# A minibinder for the delta subunit of ATP synthase

A surface that mixes nonpolar and charged side chains poses two problems: a binder must fit the first closely and compensate the second for any water it displaces. The helical site considered here, on ATP synthase subunit delta from *Rhodospirillum rubrum*, is such a surface. All structures and binding effects are computed, and only experiment could confirm them.

Target sequence: MSSHKAGVTGVAERYATALYELAEDRGALDQVSADLRSLKAMLDESGDLRRVIASPVIGRDDQRKALTALAEKAGFHEIVRNFLGVVAAKHRSFAVPGMIGAFLERLAARRGEVTARIVSATALTSAQKSALTTALNKATGNTVTIDASVDPALLGGMVVRVGSRMVDSSLSTKLKRLQLAMKGVG

Starting 68-residue binder: DAVARSFYRIFRDHPGDVSPRVRRLKRRLLLKFMGLDPSSRRGNRFVDAVLADDIEDALERAAARAAQ

In silico complex, binder last:
């Protein structure tokens, strides 16, 4: 955190970690996560809301009023409503989307849910995604969601990263064999 | 109410104030505003996470003053 430049990622991680611990301590992880998902959906749907929380020219009192009114109307848990008030009072409303992401990522990791980032030379087919998901579920013992992207500079290979867990040589070998099998040439 | 008003006032009026007296008051008001027990380990870690920004806030205010 202190090794990163002062920005959204460091602030978001710090605040999200603190909120996660409070929610866990109060047995409210499920309710808090539901409220944060609801807030994320509102942010995804409303460009005006995103502009309000991200704008450098909108005062923190106006950002507070917007977030607080929204949280009250939506019936968010008291801890979430008060947390948003704190974030606004510190003029950190711009980091709310990152805080939601970091919180949900921590919750997913606790539940044994992981995301595999896959970069390939060409887009993965549905069959390839299904085969990778099955292989990764078996190899990790977790429920794996694939976040696929394309880098044309790769010459037919792929790069796989699974959560915070480094892909070891055994898993990498299995993935290479699966990649070769998916070529479909005998 | 009175806790919420005092809470918002101290952070509005003392952004980035790192003096011991103001930091102690900020800590007390944060705990009250969030409904946290002052003896709570996790509650105090939450407060620490929020107050960690005060040095950055102090630098930003100094830069803004110098730009006038």
């Amino acid at each position: 955190m202190s090794s990163h430049k002062a920005g959204v990622t460091g602030v978001a991680e710090r605040y999200a970690t603190a909120l996660y611990e409070l929610a866990e301590d109060r047995g409210a992880l499920d309710q808090v996560s539901a409220d944060l998902r609801s807030l994320k959906a509102m942010l995804d749907e409303s460009g005006d809301l995103r502009r309000v929380i991200a704008s450098p020219v909108i005062g923190r009192d106006d950002q507070r009023k917007a977030l607080t009114a929204l949280a009250e109307k939506a019936g968010f848990h008291e801890i979430v409503r008060n947390f948003l008030g704190v974030v606004a009072a510190k003029h950190r409303s711009f980091a709310v989307p990152g805080m939601i992401g970091a919180f949900l990522e921590r919750l997913a990791a606790r539940r044994g849910e992981v995301t595999a980032r896959i970069v390939s030379a060409t887009a993965l087919t549905s069959a390839q995604k299904s085969a990778l998901t099955t292989a990764l579920n078996k190899a990790t013992g977790n429920t794996v969601t694939i976040d696929a992207s394309v880098d044309p500079a790769l010459l037919g290979g792929m790069v796989v990263r699974v959560g915070s867990r480094m892909v070891d040589s055994s898993l990498s070998t299995k993935l290479k064999r699966l990649q070769l099998a998916m070529k479909g040439v005998g | 109410d009175a806790v919420a008003r005092s809470f918002y006032r101290i952070f509005r009026d003392h952004p980035g104030d790192v003096s011991p007296r103001v930091r102690r008051l900020k800590r007390r008001l944060l705990l009250k505003f969030m409904g946290l027990d002052p003896s709570s380990r996790r509650g105090n870690r939450f407060v620490d996470a929020v107050l960690a920004d005060d040095i950055e806030d102090a630098l930003e205010r100094a830069a803004a003053r110098a730009a006038q």

Each round mutates the reference, meaning the best design so far.

## The nonpolar face and adjoining loop

Round 1 puts glutamate in place of Tyr8, which lies against target Arg64, Gly85 and Ala89, and alanine in place of Leu36, a loop residue touching target Leu22. Compared with the reference, the mutant is predicted to be far worse. Glu8 forms a salt bridge with Arg64 but leaves Gly85 and Ala89 and approaches the target's like-charged Asp61, while Ala36 only grazes Leu22. The ion pair probably cannot repay the lost packing.

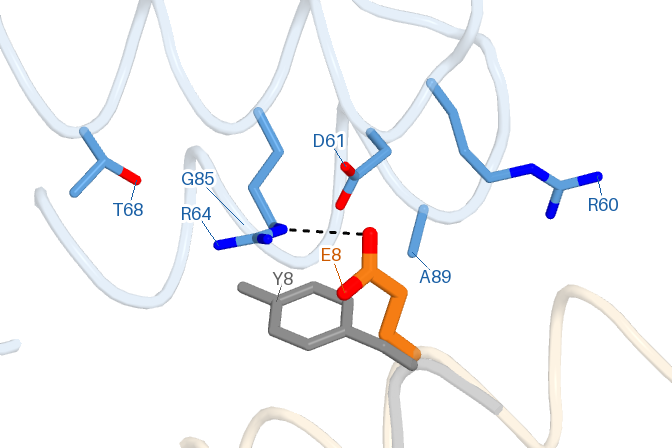
Glutamate in place of Tyr8 near target Asp61, Arg64, Gly85 and Ala89, with the old side chain gray, the new one orange and target residues blue. Each close-up shows one of several predicted models, with close polar atoms joined by dashes; the text counts only contacts that most of the models share.

Round 2 puts leucine in place of both Phe7, which touches target Val86 and Ala89, and Val50, which touches target Tyr15, Val86 and Lys90. Once these are introduced, the design becomes a weaker predicted binder. Leu7 no longer reaches Val86, while Leu50 trades packing against Lys90 for a backbone hydrogen bond. Shape may matter here as much as hydrophobicity.

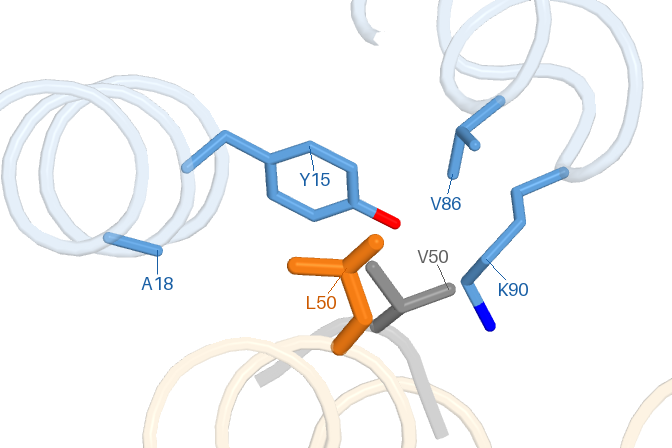
Leucine in place of Val50, with target Tyr15, Ala18, Val86 and Lys90.

Round 3 puts asparagine in place of Gly35, a loop residue with a backbone hydrogen bond to target Arg26. This mutation makes predicted binding stronger, and the mutant becomes the reference. Asn35 keeps that bond and adds no contact, so the contacts do not explain the gain. Asparagine may suit a glycine-like turn while leaving it less flexible.

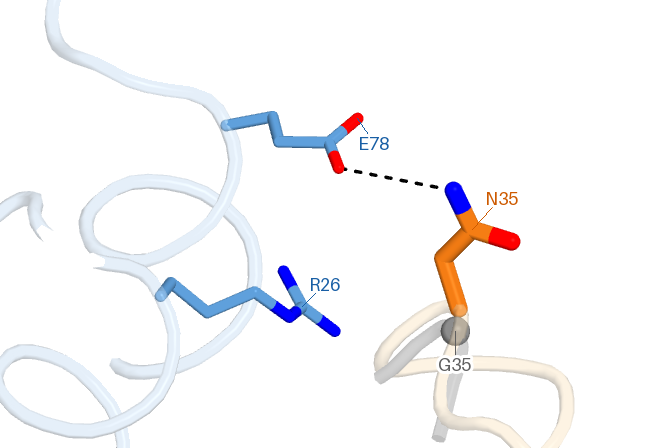
Asparagine in place of Gly35, with target Arg26 and Glu78.

## The charged margins

Round 4 puts methionine in place of Phe11, which rests on target Lys90, and asparagine in place of Asp53, which forms salt bridges with target Arg14 and Arg92 and a hydrogen bond with Tyr15. With these mutations, the modelled interaction is severely undermined. Met11 shifts to target Ala89 and makes a backbone hydrogen bond with target Arg60. Asn53 keeps the Tyr15 bond but loses the salt bridges. Removing a charge between arginines is a plausible cause, although Met11 may contribute.

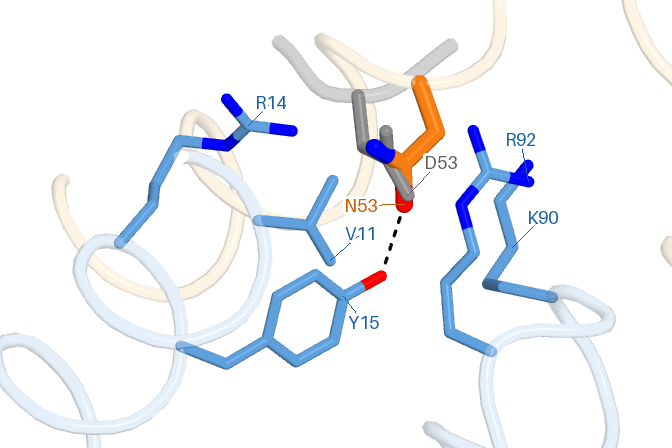
Asparagine in place of Asp53, with target Arg14, Tyr15, Lys90 and Arg92.

Round 5 puts serine in place of Asp1, which has no lasting target contact, and asparagine in place of Arg42, which lies along target Glu21 and Asp25 and pairs with Glu24. Against the reference, this design is predicted to be better, and it takes over that role. Ser1 stays clear of the target, while Asn42 gives up the salt bridge and hydrogen-bonds to Asp25. A compact side chain may fit this acidic edge more easily, though neither mutation is tested alone.

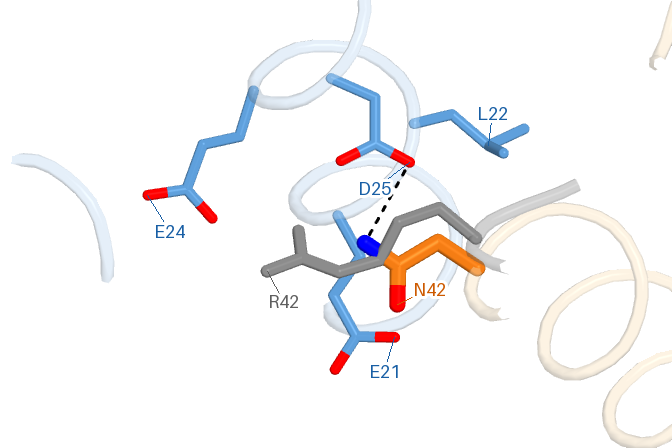
Asparagine in place of Arg42, with target Glu21, Leu22, Glu24 and Asp25.

Round 6 puts tryptophan in place of Phe11, beside target Lys90, and alanine in place of Asn42, the partner of target Asp25. With both introduced, the binder is predicted to be neither tighter nor weaker, so the reference stands. Trp11 keeps Lys90 and adds target Ala89 and a backbone hydrogen bond to target Arg60. Ala42 touches Asp25 without hydrogen bonding. Either both mutations are tolerated or their effects cancel.

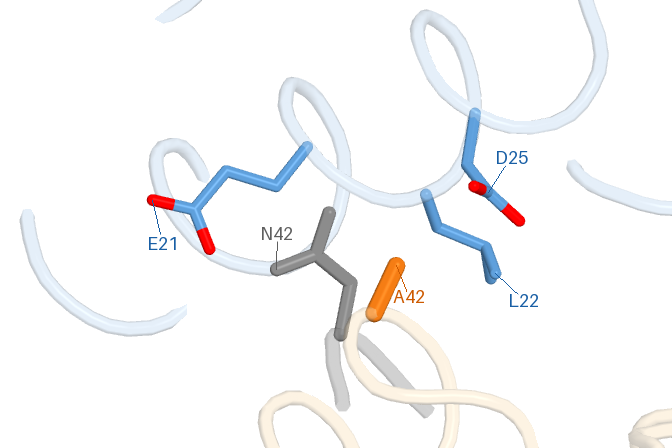
Alanine in place of Asn42, with target Glu21, Leu22 and Asp25.

Round 7 again puts alanine in place of Asn42, now with arginine in place of Ser39, a loop residue without steady target contact. The pair makes predicted binding essentially no different and is not retained. Arg39 finds no partner, and Ala42 rests against target Leu22 and Asp25. Taken with round 6, this suggests that the hydrogen bond to Asp25 is dispensable.

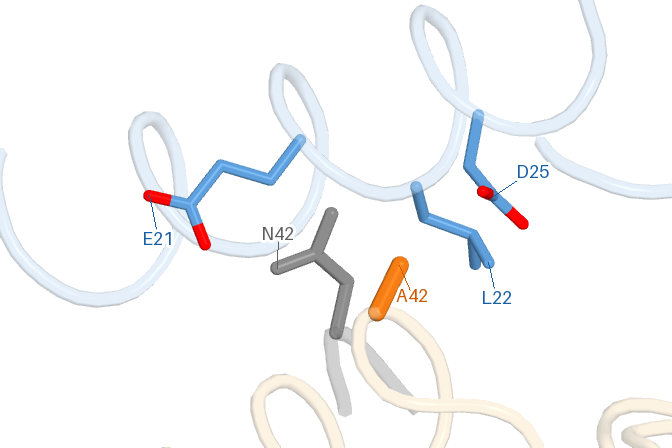
Alanine in place of Asn42, shown beside target Glu21, Leu22 and Asp25.

## The central patch and its periphery

Round 8 puts leucine in place of Met34, which lies against target Asn82, Phe83 and Val86, and phenylalanine in place of Leu36, next to target Leu22. Owing to these mutations, the computed interaction is greatly weakened. Leu34 retains only Asn82, while Phe36 touches target Leu22 and Arg26. Unbranched methionine probably reaches surface that leucine cannot, but the ring at position 36 may also disturb the fit.

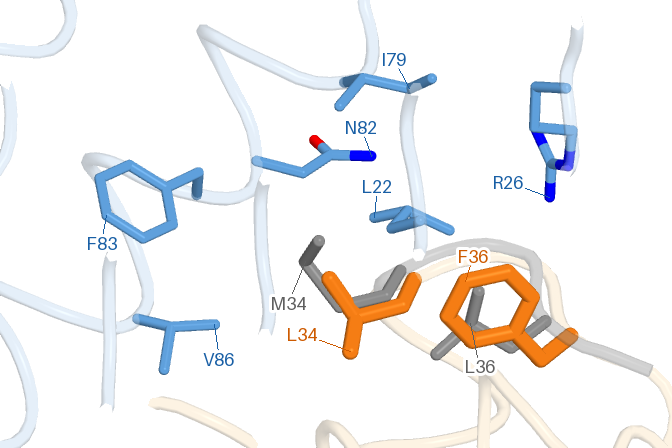
Leucine in place of Met34 and phenylalanine in place of Leu36, with target Leu22, Arg26, Asn82, Phe83 and Val86.

Round 9 puts leucine in place of Ala52, which touches target Arg14, and arginine in place of the binder's Glu60, which has no steady contact. Mutant and reference are predicted to be about equivalent, and the reference is kept. Leu52 still touches Arg14, and the new arginine sits near target Arg92. Exposure to solvent may soften that repulsion.

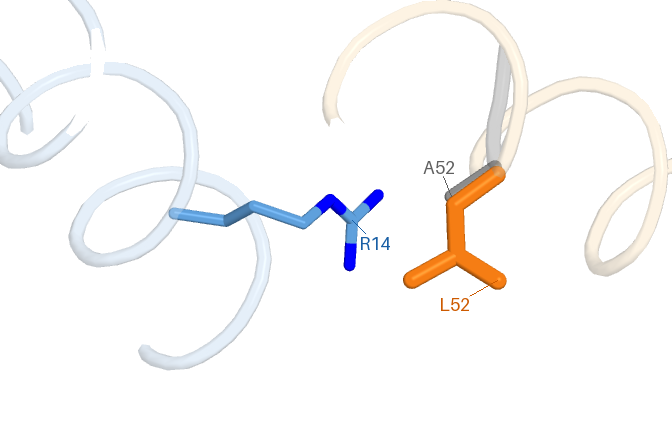
Leucine in place of Ala52, with target Arg14.

Round 10 puts glutamate in place of Tyr8, the ring against target Arg64, Gly85 and Ala89, and tryptophan in place of Leu36, beside target Leu22. Once these are introduced, the design becomes a much weaker predicted binder. Glu8 repeats its round 1 contacts, Trp36 touches target Leu22 and Arg26, and binder Met34 loses target Phe83. Glu8 is common to both rounds and so is a likely culprit, though alanine and tryptophan could each fit poorly.

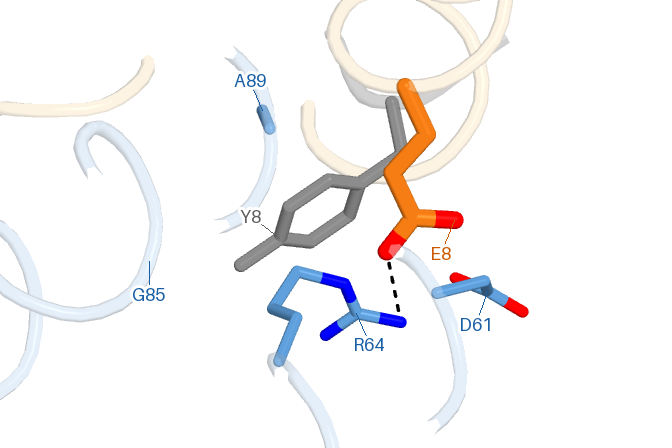
Glutamate in place of Tyr8, with target Asp61, Arg64, Gly85 and Ala89.

Round 11 puts isoleucine in place of Leu36 and leucine in place of Ala52, which touch target Leu22 and Arg14, respectively. These mutations leave predicted binding about the same and are not carried forward. Both contacts persist, suggesting that an aliphatic side chain of leucine's size suffices at position 36.

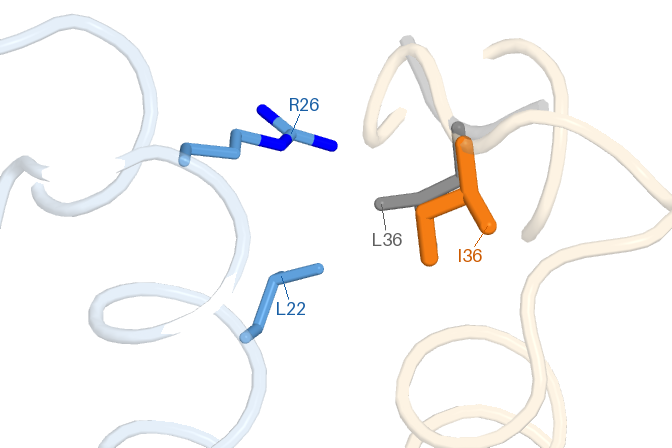
Isoleucine in place of Leu36, with target Leu22 and Arg26.

## The third helix of the binder

Round 12 puts aspartate in place of Ala52, beside target Arg14, and glutamine in place of Asp57, which forms a salt bridge with target Arg92. With these mutations, the modelled interaction is reinforced, and the mutant becomes the reference. Asp52 only brushes Arg14, whereas Gln57 lies against Arg92 and hydrogen-bonds to target Lys90, including its backbone. Binder Glu60 now pairs with Arg92, and Asp53 loses its salt bridge to Arg14. Glutamine's reach and ability to donate hydrogen bonds may explain the gain, but its effect is not isolated.

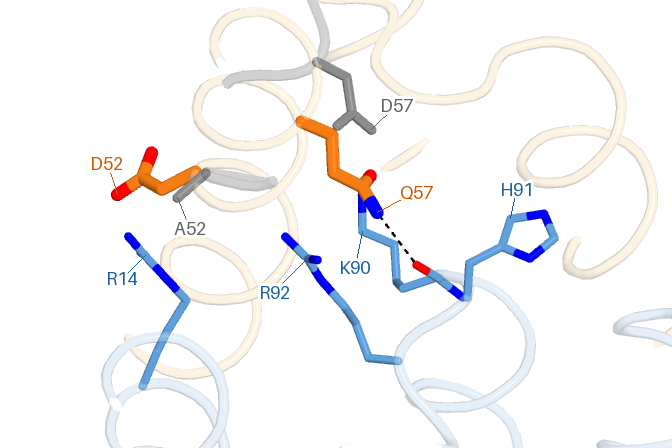
Glutamine in place of Asp57 and aspartate in place of Ala52, with target Arg14, Lys90, His91 and Arg92.

Round 13 puts aspartate in place of Ala49, which makes only glancing contact with target Arg14 and Ala18. Relative to the reference, the prediction is worse. Asp49 touches Arg14 without forming a salt bridge, and binder Asn42 loses its hydrogen bond to the backbone of target Glu21. The carboxylate may shed water without adequate compensation.

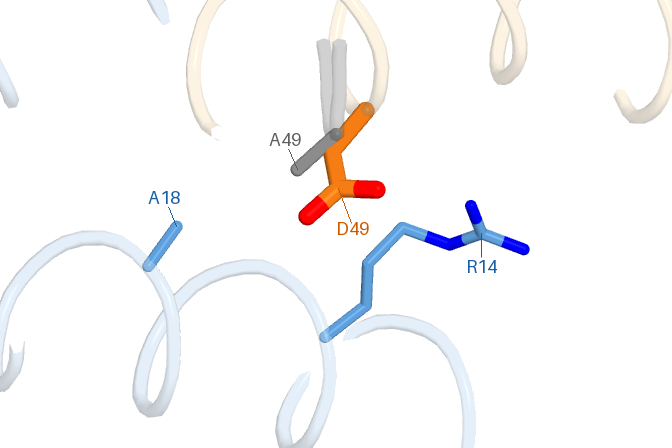
Aspartate in place of Ala49, with target Arg14 and Ala18.

Round 14 puts tyrosine in place of Asn42, which hydrogen-bonds to target Glu21 and Asp25, and leucine in place of binder Glu60, now paired with target Arg92. Once these are introduced, the binder is expected to bind more weakly. Tyr42 stays against Glu21 and Asp25 without hydrogen bonds, and Leu60 has no steady contact. Since alanine appears tolerated at position 42, the ring's bulk or the missing salt bridge is the likelier cause.

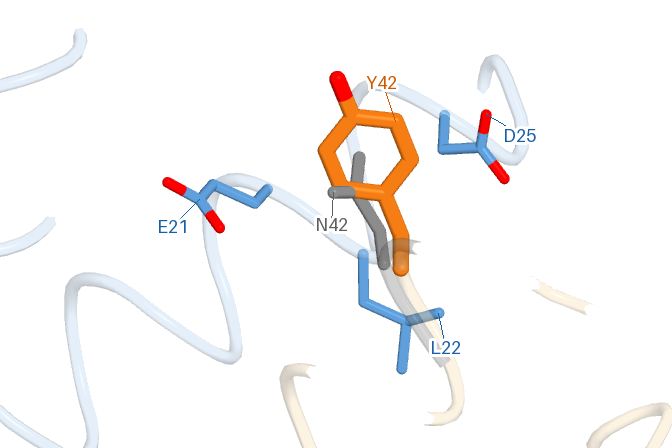
Tyrosine in place of Asn42, with target Glu21, Leu22 and Asp25.

Round 15 puts glutamate in place of Asp53, which contacts target Arg14, Tyr15, Lys90 and Arg92, and threonine in place of binder Glu60, also a partner of Arg92. These mutations make predicted binding weaker. Glu53 keeps the Tyr15 hydrogen bond and Arg92 salt bridge but leaves Arg14, while Thr60 loses touch with the target. The lost ion pair at position 60, shared with round 14, may be responsible, as may the longer acid.

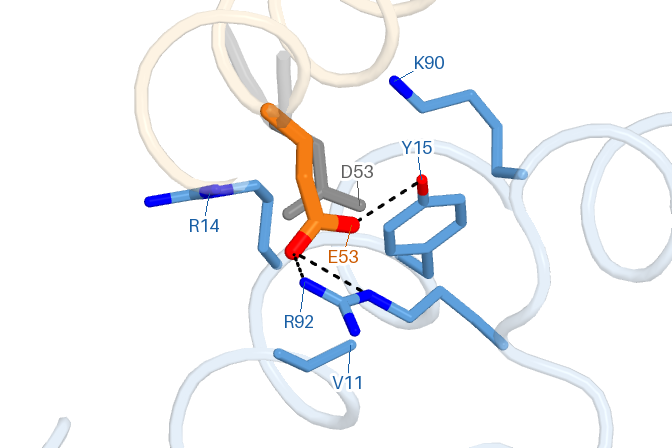
Glutamate in place of Asp53, with target Arg14, Tyr15, Lys90 and Arg92.

## The interface as a whole

The best design is that of round 12, carrying Ser1, Asn35, Asn42, Asp52 and Gln57. It is predicted to be far better than the start, with a confidently modelled interface.

Final binder: SAVARSFYRIFRDHPGDVSPRVRRLKRRLLLKFMNLDPSSRNGNRFVDAVLDDDIEQALERAAARAAQ

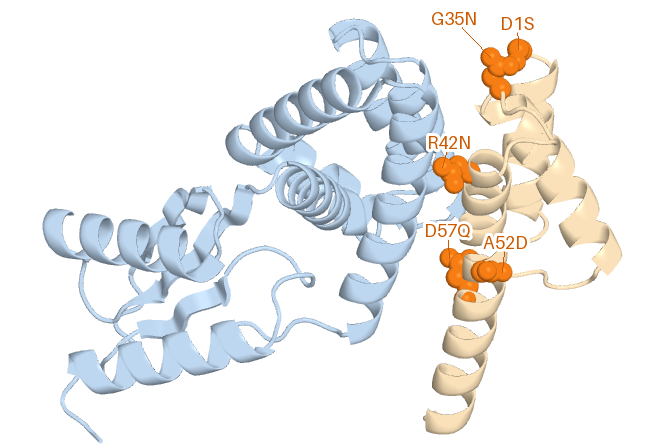
The final complex, with the target pale blue, the binder pale orange and side chains that differ from the start as orange spheres.

The predictions favor close nonpolar packing at the center. Binder Phe7 and Tyr8 cover the target around Gly85, Val86 and Ala89, Met34 reaches Phe83, and leucine or isoleucine at position 36 meets Leu22. Binder Val50 and an aromatic residue at position 11 lie against target Lys90. Leu30, Phe33 and Phe46 complete the binder's patch but are untested.

At the margins, the predictions favor asparagine at loop position 35 and a small side chain at position 42, facing target Glu21 and Asp25. Toward target Tyr15, Lys90 and Arg92, they favor aspartate at 53, glutamine at 57 and, alongside that glutamine, glutamate at 60. Position 52 appears permissive.

The clearest change to avoid is aspartate at position 49. Evidence from paired mutations also argues against an acid at 8, leucine at 34, much smaller or bulkier residues at 36, and loss of the charge at 53.